The target is methyltransferase type 11 from the Parcubacteria group.

Target sequence: MNIYNNIKLANFNYDSYWQGRDFKIRNKLFEREVIFSDWIKDRSKVLDVAVGNSYLPVYLKEKKGCEVVVYDLVPKVIDEYKKHGITAEAKSIYDTAKETNIKYDYIVMSEILEHLPTPEDTIVQISKLTDYLVISIPNSAFYRFRLQLLFGRFFKQWVHHPSEHLRFWSHTDFLDWFSSLDLEVLKTEASNGLDIGPLKLFKYFPNLFGHQMCYLVKRK

Starting minibinder sequence: HPLSKIADFDSPEDFAKAFIEFVKAGGLNNLMPEEDSEILANWLQERLDAAVEEDDDDEKELLALLMAMMLAEAEENGDPEAFRRFVEARQ

This is the structural model for those sequences.
């Protein structure tokens, strides 16, 4: 099936996407969100930017006693998090980058940087608002993506529209990118990778077997 | 390059056998503990043995490609000549 047959040529709009659908916060953590929750200390002040339908803010509030704020532009998202007693504001990642006089222990940016054409200044400004950044991105060097390219097909990382992803990194390239911005990676994990029982291959071959890479990051 | 590693052998199966023996001989010990390399080698061997039993040439080729990618990553982070010397010593 040609995956482009049902895609409109206009850019994807997340607000339009949810208008005809029932929005619901998920009821379970994704594997990457388990990793994030393990890194985030109990009773921390946490911001989740472009939160989407993530269960992580609910989990952090209810199970870890965190003070949680979420940002998203979609009104249905804002309304639903407010029903859970979570502070939710209609702000973009760019609005976040302009903030001053706000300090968090952790700012979560899960699967968002790849959507920005020029994320460099944005992440540097956001880093000034927090002790730690908690970040995830898809790894373009994951072995399945390499096989797709080998056979002449560009890998699909987007869900609804090709314009969703504007920046592409391997794990190795992303580490170099952090270093160029004076950001220090403290911890690295991966989710949805290739595992052999208890052996997690990304430990030894992160660029090849890490599917979604997760980073705990601070300013140098 | 990963593909050039395979091309030096008579078949993808022959490359895969050589790589598995390299791992069993401690070829990845600078990268991973011996216990983990044993788990990896056994899993690769089981997959290769199954592909040979079923005469599955596509699976043999896929496994060889996967192993070539692992070798390339290991060489970038270690001794780029270790596998070649291992293969030559056994000829």
């Amino acid at each position: 099936m040609n995956i482009y047959n049902n895609i409109k040529l206009a850019n994807f709009n997340y607000d339009s996407y949810w208008q005809g659908r029932d929005f619901k916060i998920r009821n379970k953590l994704f594997e990457r969100e388990v990793i994030f929750s393990d890194w985030i200390k109990d009773r921390s002040k946490v911001l989740d930017v472009a939160v989407g339908n993530s269960y992580l803010p609910v989990y952090l509030k209810e199970k870890k006693g965190c003070e949680v704020v979420v940002y998203d532009l979609v009104p249905k998202v804002i309304d639903e998090y407010k029903k859970h007693g979570i502070t939710a504001e209609a702000k973009s990642i760019y609005d976040t980058a302009k903030e001053t006089n706000i300090k968090y222990d952790y700012i979560v940016m899960s699967e968002i940087l790849e959507h920005l054409p020029t994320p460099e200044d944005t992440i540097v400004q956001i880093s000034k608002l927090t002790d730690y950044l908690v970040i995830s991105i898809p790894n373009s060097a994951f072995y399945r993506f390499r096989l797709q390219l080998l056979f002449g097909r560009f890998f699909k990382q987007w869900v609804h529209h090709p314009s969703e992803h504007l920046r592409f990194w391997s794990h190795t390239d992303f580490l170099d990118w952090f270093s160029s911005l004076d950001l220090e990676v403290l911890k690295t994990e991966a989710s949805n990778g290739l595992d052999i029982g208890p052996l997690k291959l990304f430990k030894y071959f992160p660029n090849l077997f890490g599917h979604q890479m997760c980073y705990l990051v601070k300013r140098k | 390059h990963p593909l050039s590693k395979i091309a030096d052998f008579d078949s993808p199966e022959d490359f895969a056998k050589a790589f598995i023996e390299f791992v069993k001989a401690g070829g990845l010990n600078n990268l991973m503990p011996e216990e983990d390399s044993e788990i990896l080698a056994n899993w690769l061997q089981e997959r290769l043995d199954a592909a040979v039993e079923e005469d599955d040439d596509d699976e043999k080729e896929l496994l060889a490609l996967l192993m070539a990618m692992m070798l390339a990553e290991a060489e970038e982070n270690g001794d780029p000549e270790a596998f070649r010397r291992f293969v030559e010593a056994r000829q």

All structures and binding outcomes here are predictions, with no experimental measurements behind them.

The first candidate carries Ile39→Arg in binder helix 3 and Met69→Ile in helix 4. Ile39 touches target Leu199, and Met69 touches target Arg146, Leu147 and Leu208. This variant is a weaker predicted binder than the starting design, which remains the incumbent. Arg39 adds target Pro198, but Ile69 keeps only Leu208, suggesting that it lacks reach.

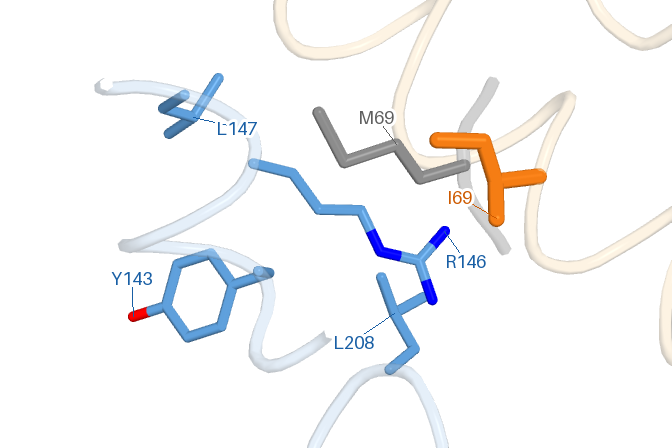
Met69→Ile, with the old side chain gray, the new one orange, and target Tyr143, Arg146, Leu147 and Leu208 blue. Here and below, any dashes link polar atoms that lie close in one sampled model; the text goes by what most predictions agree on, which may be fewer bonds.

The next candidate combines Lys5→Tyr, at a position without steady target contact, with Met69→Trp, replacing the same methionine. According to the model, the pair likely enhances binding, and it becomes the incumbent. Trp69 keeps methionine's partners and adds target Tyr143, while binder Glu73 trades its salt bridge with target Arg146 for hydrogen bonds to the backbone of target Asn207 and Leu208. Tyr5 makes no steady contact, so the broad indole ring is the likelier cause.

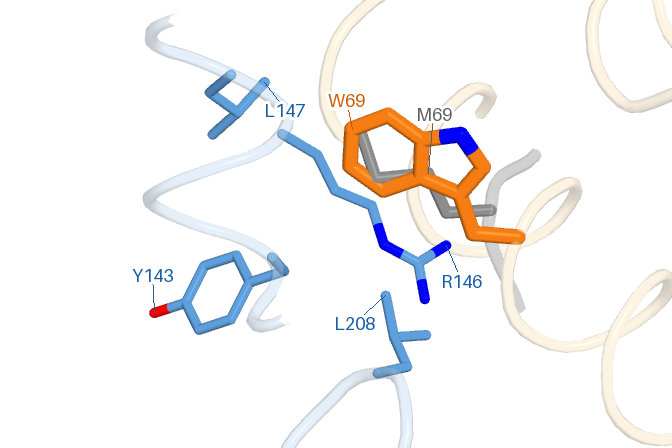
Met69→Trp beside target Tyr143, Arg146, Leu147 and Leu208.

Trp69→Val and Met70→Thr replace that tryptophan and its neighbor, which touches target Phe205, Leu208 and Phe209. Introducing them is expected to lower binding sharply. Val69 reaches only Leu208 and Thr70 only Phe205, probably leaving much of this hydrophobic surface uncovered.

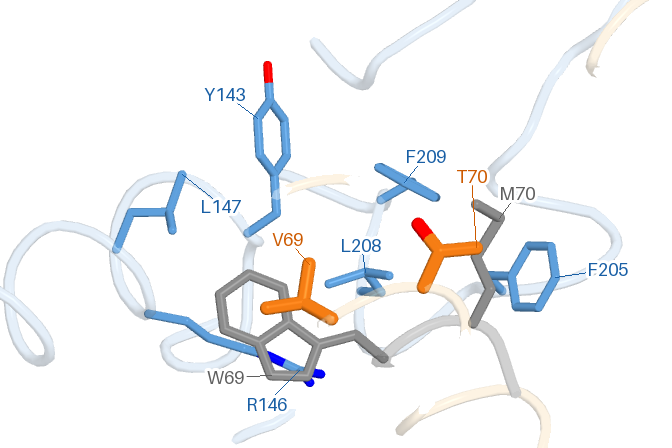
Trp69→Val and Met70→Thr with target Tyr143, Arg146, Leu147, Phe205, Leu208 and Phe209.

Trp43→Lys and Trp69→Lys exchange one ring lying against target Ile196 and another spanning target Tyr143, Arg146, Leu147 and Leu208. In the modelled incumbent, they seem strongly unfavorable to binding. The candidate cannot be placed reliably on the target. Positive charges plausibly suit neither the nonpolar surface nor nearby Arg146.

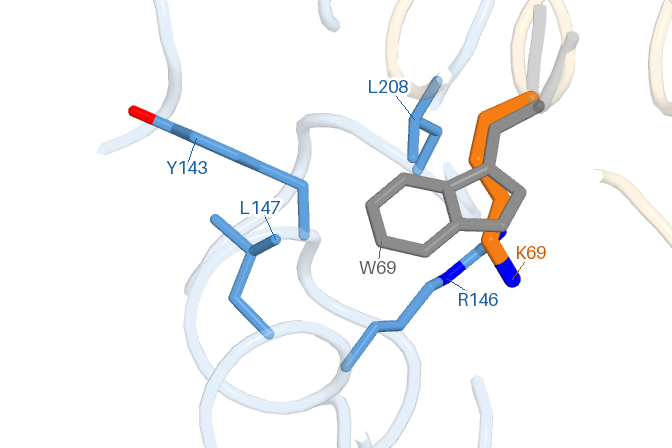
Trp69→Lys, overlaid on the incumbent's pose, with target Tyr143, Arg146, Leu147 and Leu208.

Trp43→Phe and Leu66→Ile alter residues touching target Ile196 and Tyr143, respectively. The variant is predicted to be about as effective a binder as the incumbent and is not kept. Phe43 still meets Ile196, and Ile66 trades Tyr143 for target Phe209, so similar hydrophobic contacts apparently serve equally well.

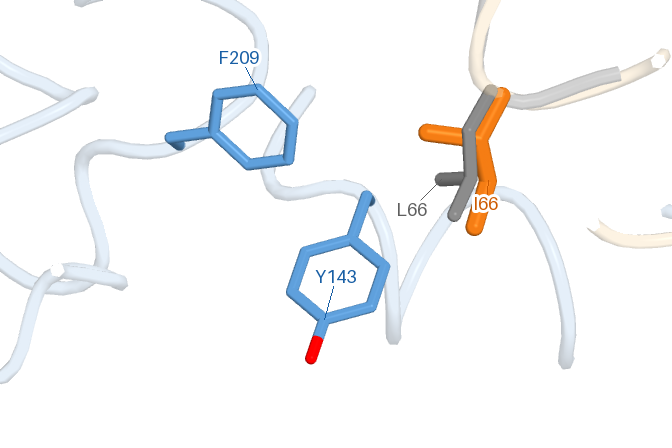
Leu66→Ile with target Tyr143 and Phe209.

Pro33→Ser changes a loop residue resting on target Tyr204, and Ile39→Gly changes one resting on target Leu199. By the model's account, they likely diminish binding. Ser33 has no lasting contact and Gly39 only grazes Leu199. Lost packing may be responsible, and glycine may also loosen the helix.

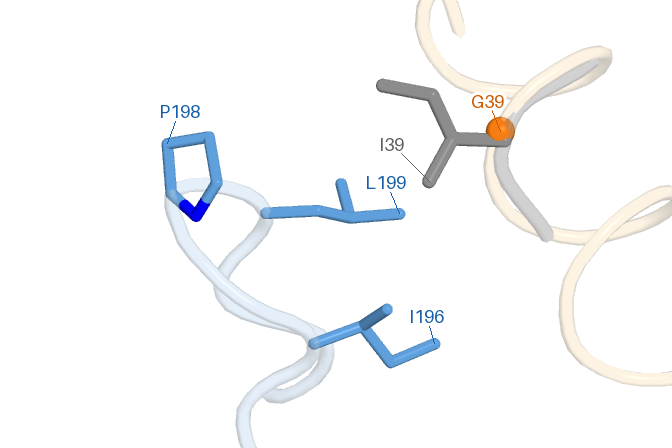
Ile39→Gly with target Ile196, Pro198 and Leu199.

Pro33→Ser next appears with Trp69→Leu, at the binder's contacts with target Tyr204 and the patch around target Leu147. Introducing both is predicted to lower binding greatly. Ser33 hardly reaches Tyr204, and Leu69 holds only target Leu208. Binder Glu73 regains its salt bridge, but this apparently cannot replace the ring's coverage.

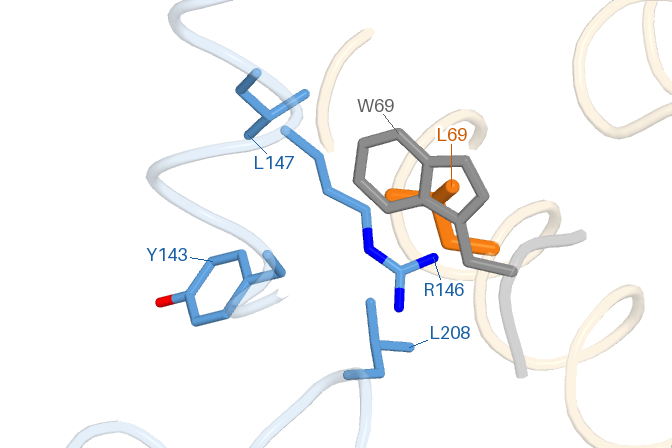
Trp69→Leu with target Tyr143, Arg146, Leu147 and Leu208.

Met32→Ile alters a loop contact with target Tyr204, while Leu40→Ala alters a residue lightly touching target Ile196, Leu199, Leu201 and Phe205. Placed in the incumbent, they seem highly unfavorable to predicted binding. Ile32 adds Phe205, yet binder Met70 loses target Leu208 and binder Glu73 loses target Asn207. Leu40 may brace the interface, although neither mutation is tested alone.

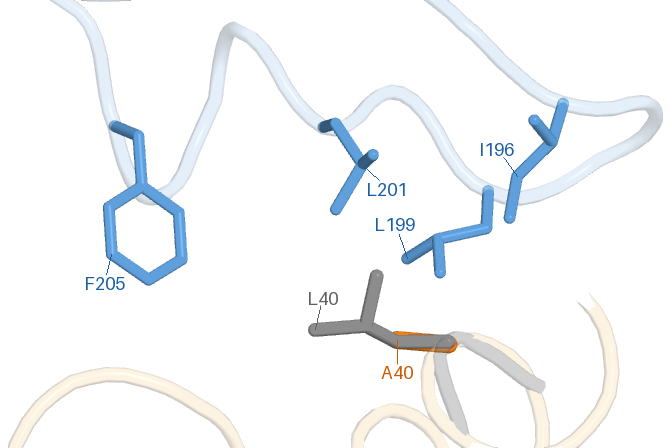
Leu40→Ala with target Ile196, Leu199, Leu201 and Phe205.

Phe22→Tyr, at a site with no steady target partner, accompanies Glu73→Met. Glu73 touches target Phe205 and hydrogen-bonds to the target backbone at Asn207 and Leu208. This variant is computed to be a weaker binder. Met73 lies against those same residues but lacks the hydrogen bonds, a likely cost. Binder Met70 also loses Leu208.

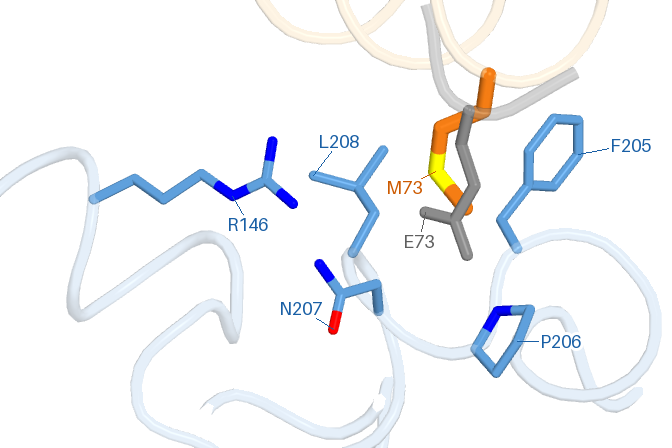
Glu73→Met with target Arg146, Phe205, Pro206, Asn207 and Leu208.

Asp36→Ala replaces a residue that touches target Leu199 and hydrogen-bonds to target Tyr204, and Ala74→Val replaces one that brushes target Phe205. The model suggests little effect on binding, and the incumbent stays. Ala36 retains only packing with Tyr204, Val74 remains marginal, and binder Met70 and Glu73 shed some contacts. The contacts do not explain why these losses are tolerated.

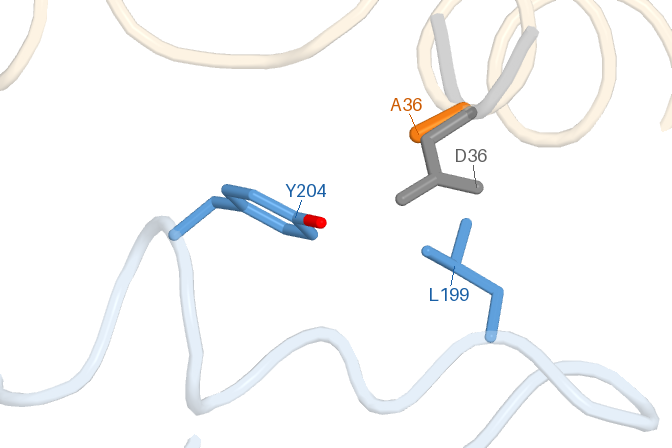
Asp36→Ala with target Leu199 and Tyr204.

Leu31→Asp changes a loop residue lying against target Phe205, and Asn77→Gln changes one with no steady contact. Introducing them is expected to raise binding, and both are carried forward. Gln77 hydrogen-bonds to the backbone of target Tyr204, a residue Asp31 only skims. Binder Leu28 now meets Phe205, and binder Leu40 meets target Leu201. The longer amide, the repacking or both may contribute.

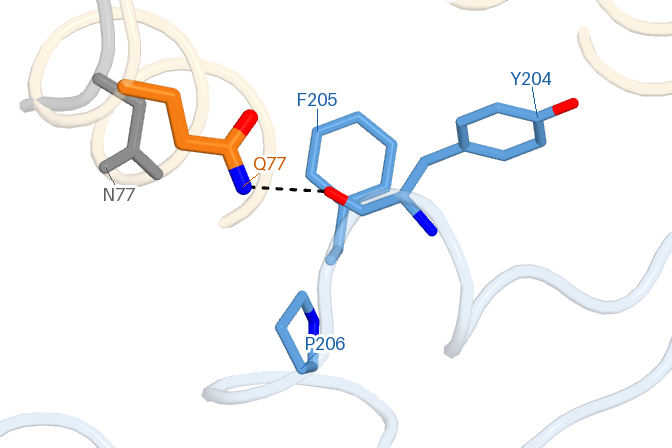
Asn77→Gln with target Tyr204, Phe205 and Pro206.

Glu61→Phe and Leu62→Ile lie in helix 4, where Glu61 has no steady partner and Leu62 scarcely reaches target Leu147. In the model they seem favorable to binding, and this candidate becomes the incumbent. Ile62 sits against target Leu147 and Phe151, and binder Leu66 picks up target Tyr143. Phe61 makes no steady contact, so isoleucine's fit is the more direct, though unproven, explanation.

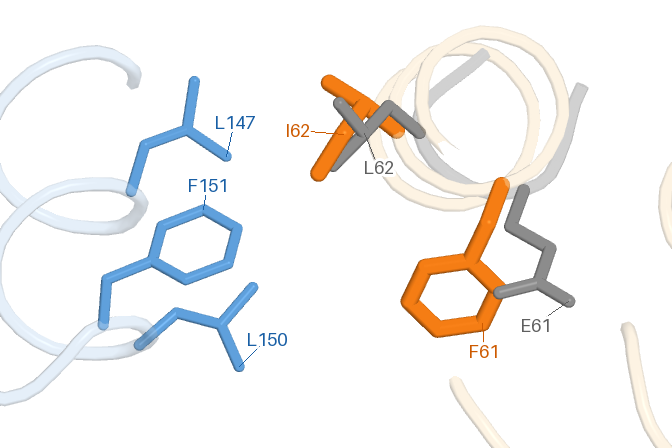
Glu61→Phe and Leu62→Ile with target Leu147, Leu150 and Phe151.

Trp69→Phe is paired with Met70→Trp. At this stage Trp69 touches target Arg146, Leu147 and Leu208, and Met70 touches target Phe205, Leu208 and Phe209. The variant is a much weaker predicted binder. Both positions keep their partners and Trp70 adds target Leu201, but binder Glu73 loses its hydrogen bonds to the target backbone. Bulk at position 70 may disturb their geometry.

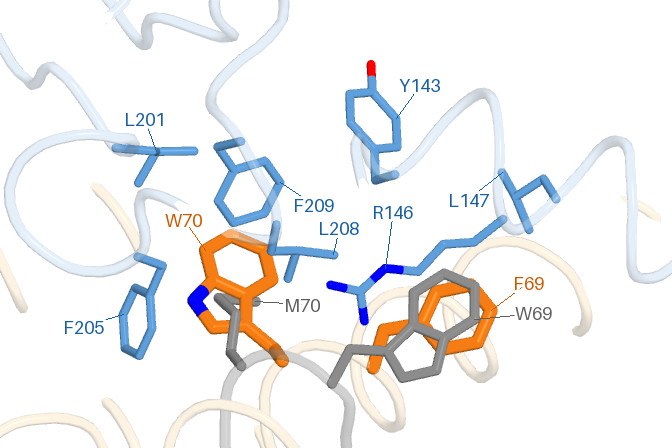
Trp69→Phe and Met70→Trp amid target Tyr143, Arg146, Leu147, Leu201, Phe205, Leu208 and Phe209.

Trp69→Tyr and Met70→Phe put different rings at those same contacts. From what the model says, they likely diminish binding severely. Tyr69 loses target Leu147, and Phe70 trades target Leu208 for Leu201. Binder Glu73 again loses its backbone bonds, returning to target Arg146, which fits the idea that position 70 accommodates rings poorly.

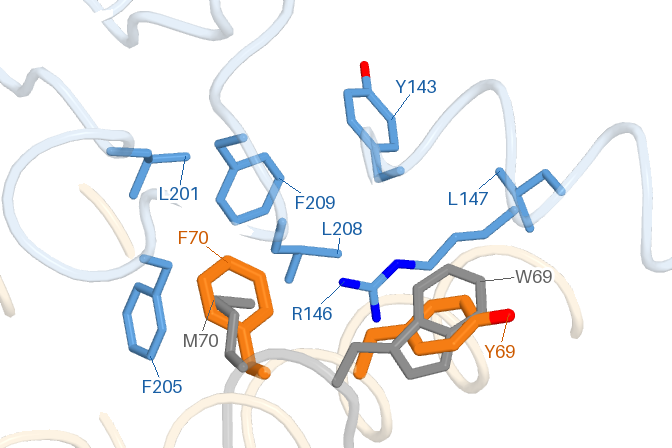
Trp69→Tyr and Met70→Phe amid target Tyr143, Arg146, Leu147, Leu201, Phe205, Leu208 and Phe209.

Ile39→Tyr replaces a residue now touching target Ile196, Pro198 and Leu199, while Trp69→Leu replaces the ring over target Arg146, Leu147 and Leu208. Introducing them is predicted to lower binding steeply. Tyr39 keeps its partners, whereas Leu69 again retains only Leu208, pointing to position 69 as the probable cause.

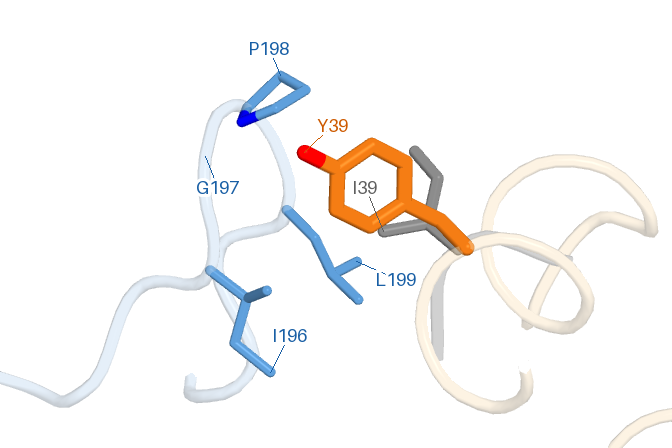
Ile39→Tyr with target Ile196, Gly197, Pro198 and Leu199.

Asn29→Phe and Leu65→Ile change residues in glancing contact with target Tyr204 and Leu150, respectively. In the incumbent they seem inconsequential for predicted binding and are not kept. Phe29 settles against Tyr204 and target Phe205, while Ile65 stays marginal. Why the added packing brings no gain is unclear.

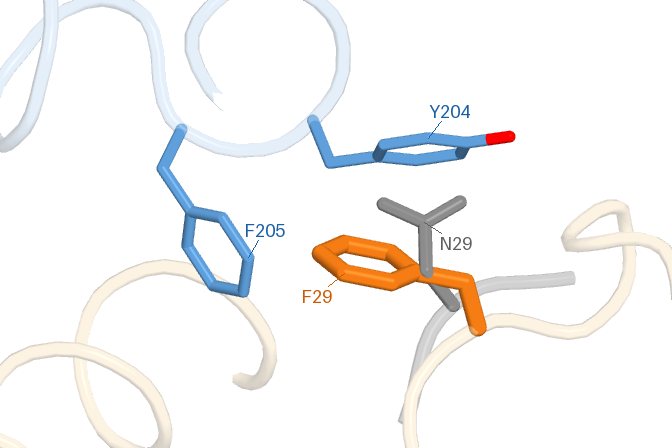
Asn29→Phe with target Tyr204 and Phe205.

The best design overall carries Lys5→Tyr, Leu31→Asp, Glu61→Phe, Leu62→Ile, Met69→Trp and Asn77→Gln. It is predicted to bind far better than the starting design, with a confidently modelled interface.

Final sequence: HPLSYIADFDSPEDFAKAFIEFVKAGGLNNDMPEEDSEILANWLQERLDAAVEEDDDDEKFILALLMAWMLAEAEEQGDPEAFRRFVEARQ

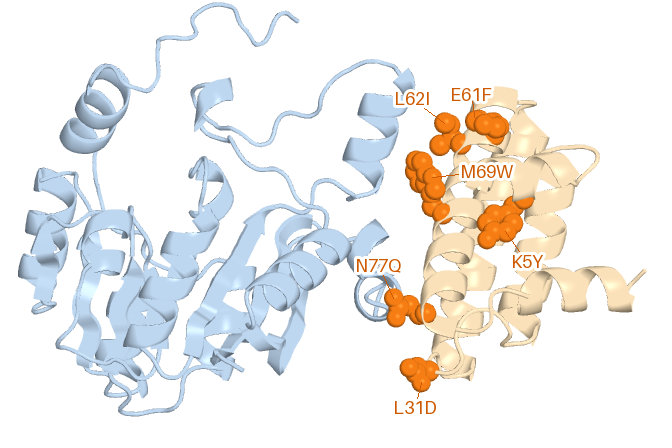
The final complex, with the target pale blue, the binder pale orange and side chains that differ from the start as orange spheres.

The predictions favor a binder that covers this largely hydrophobic site with well-fitted nonpolar side chains. In helix 4, that means tryptophan at 69 across target Arg146, Leu147 and Leu208, flexible methionine at 70 against target Phe205, Leu208 and Phe209, and aliphatic residues at 62 and 66. From helix 3, Ile39, Leu40 and an aromatic residue at 43 cover the target from Ile196 to Leu201, while binder loop residues Met32 and Leu28 meet target Tyr204 and Phe205.

Among polar contacts, the predictions favor binder Glu73 bonding to the target backbone. The hydrogen bond from binder Asp36 appears dispensable, and that from Gln77 is not a steady feature of the final model. Although paired mutations leave individual effects uncertain, the predictions argue against shorter aliphatic residues at 69, lysines at 43 and 69, threonine or rings at 70, and truncation at 39 or 40.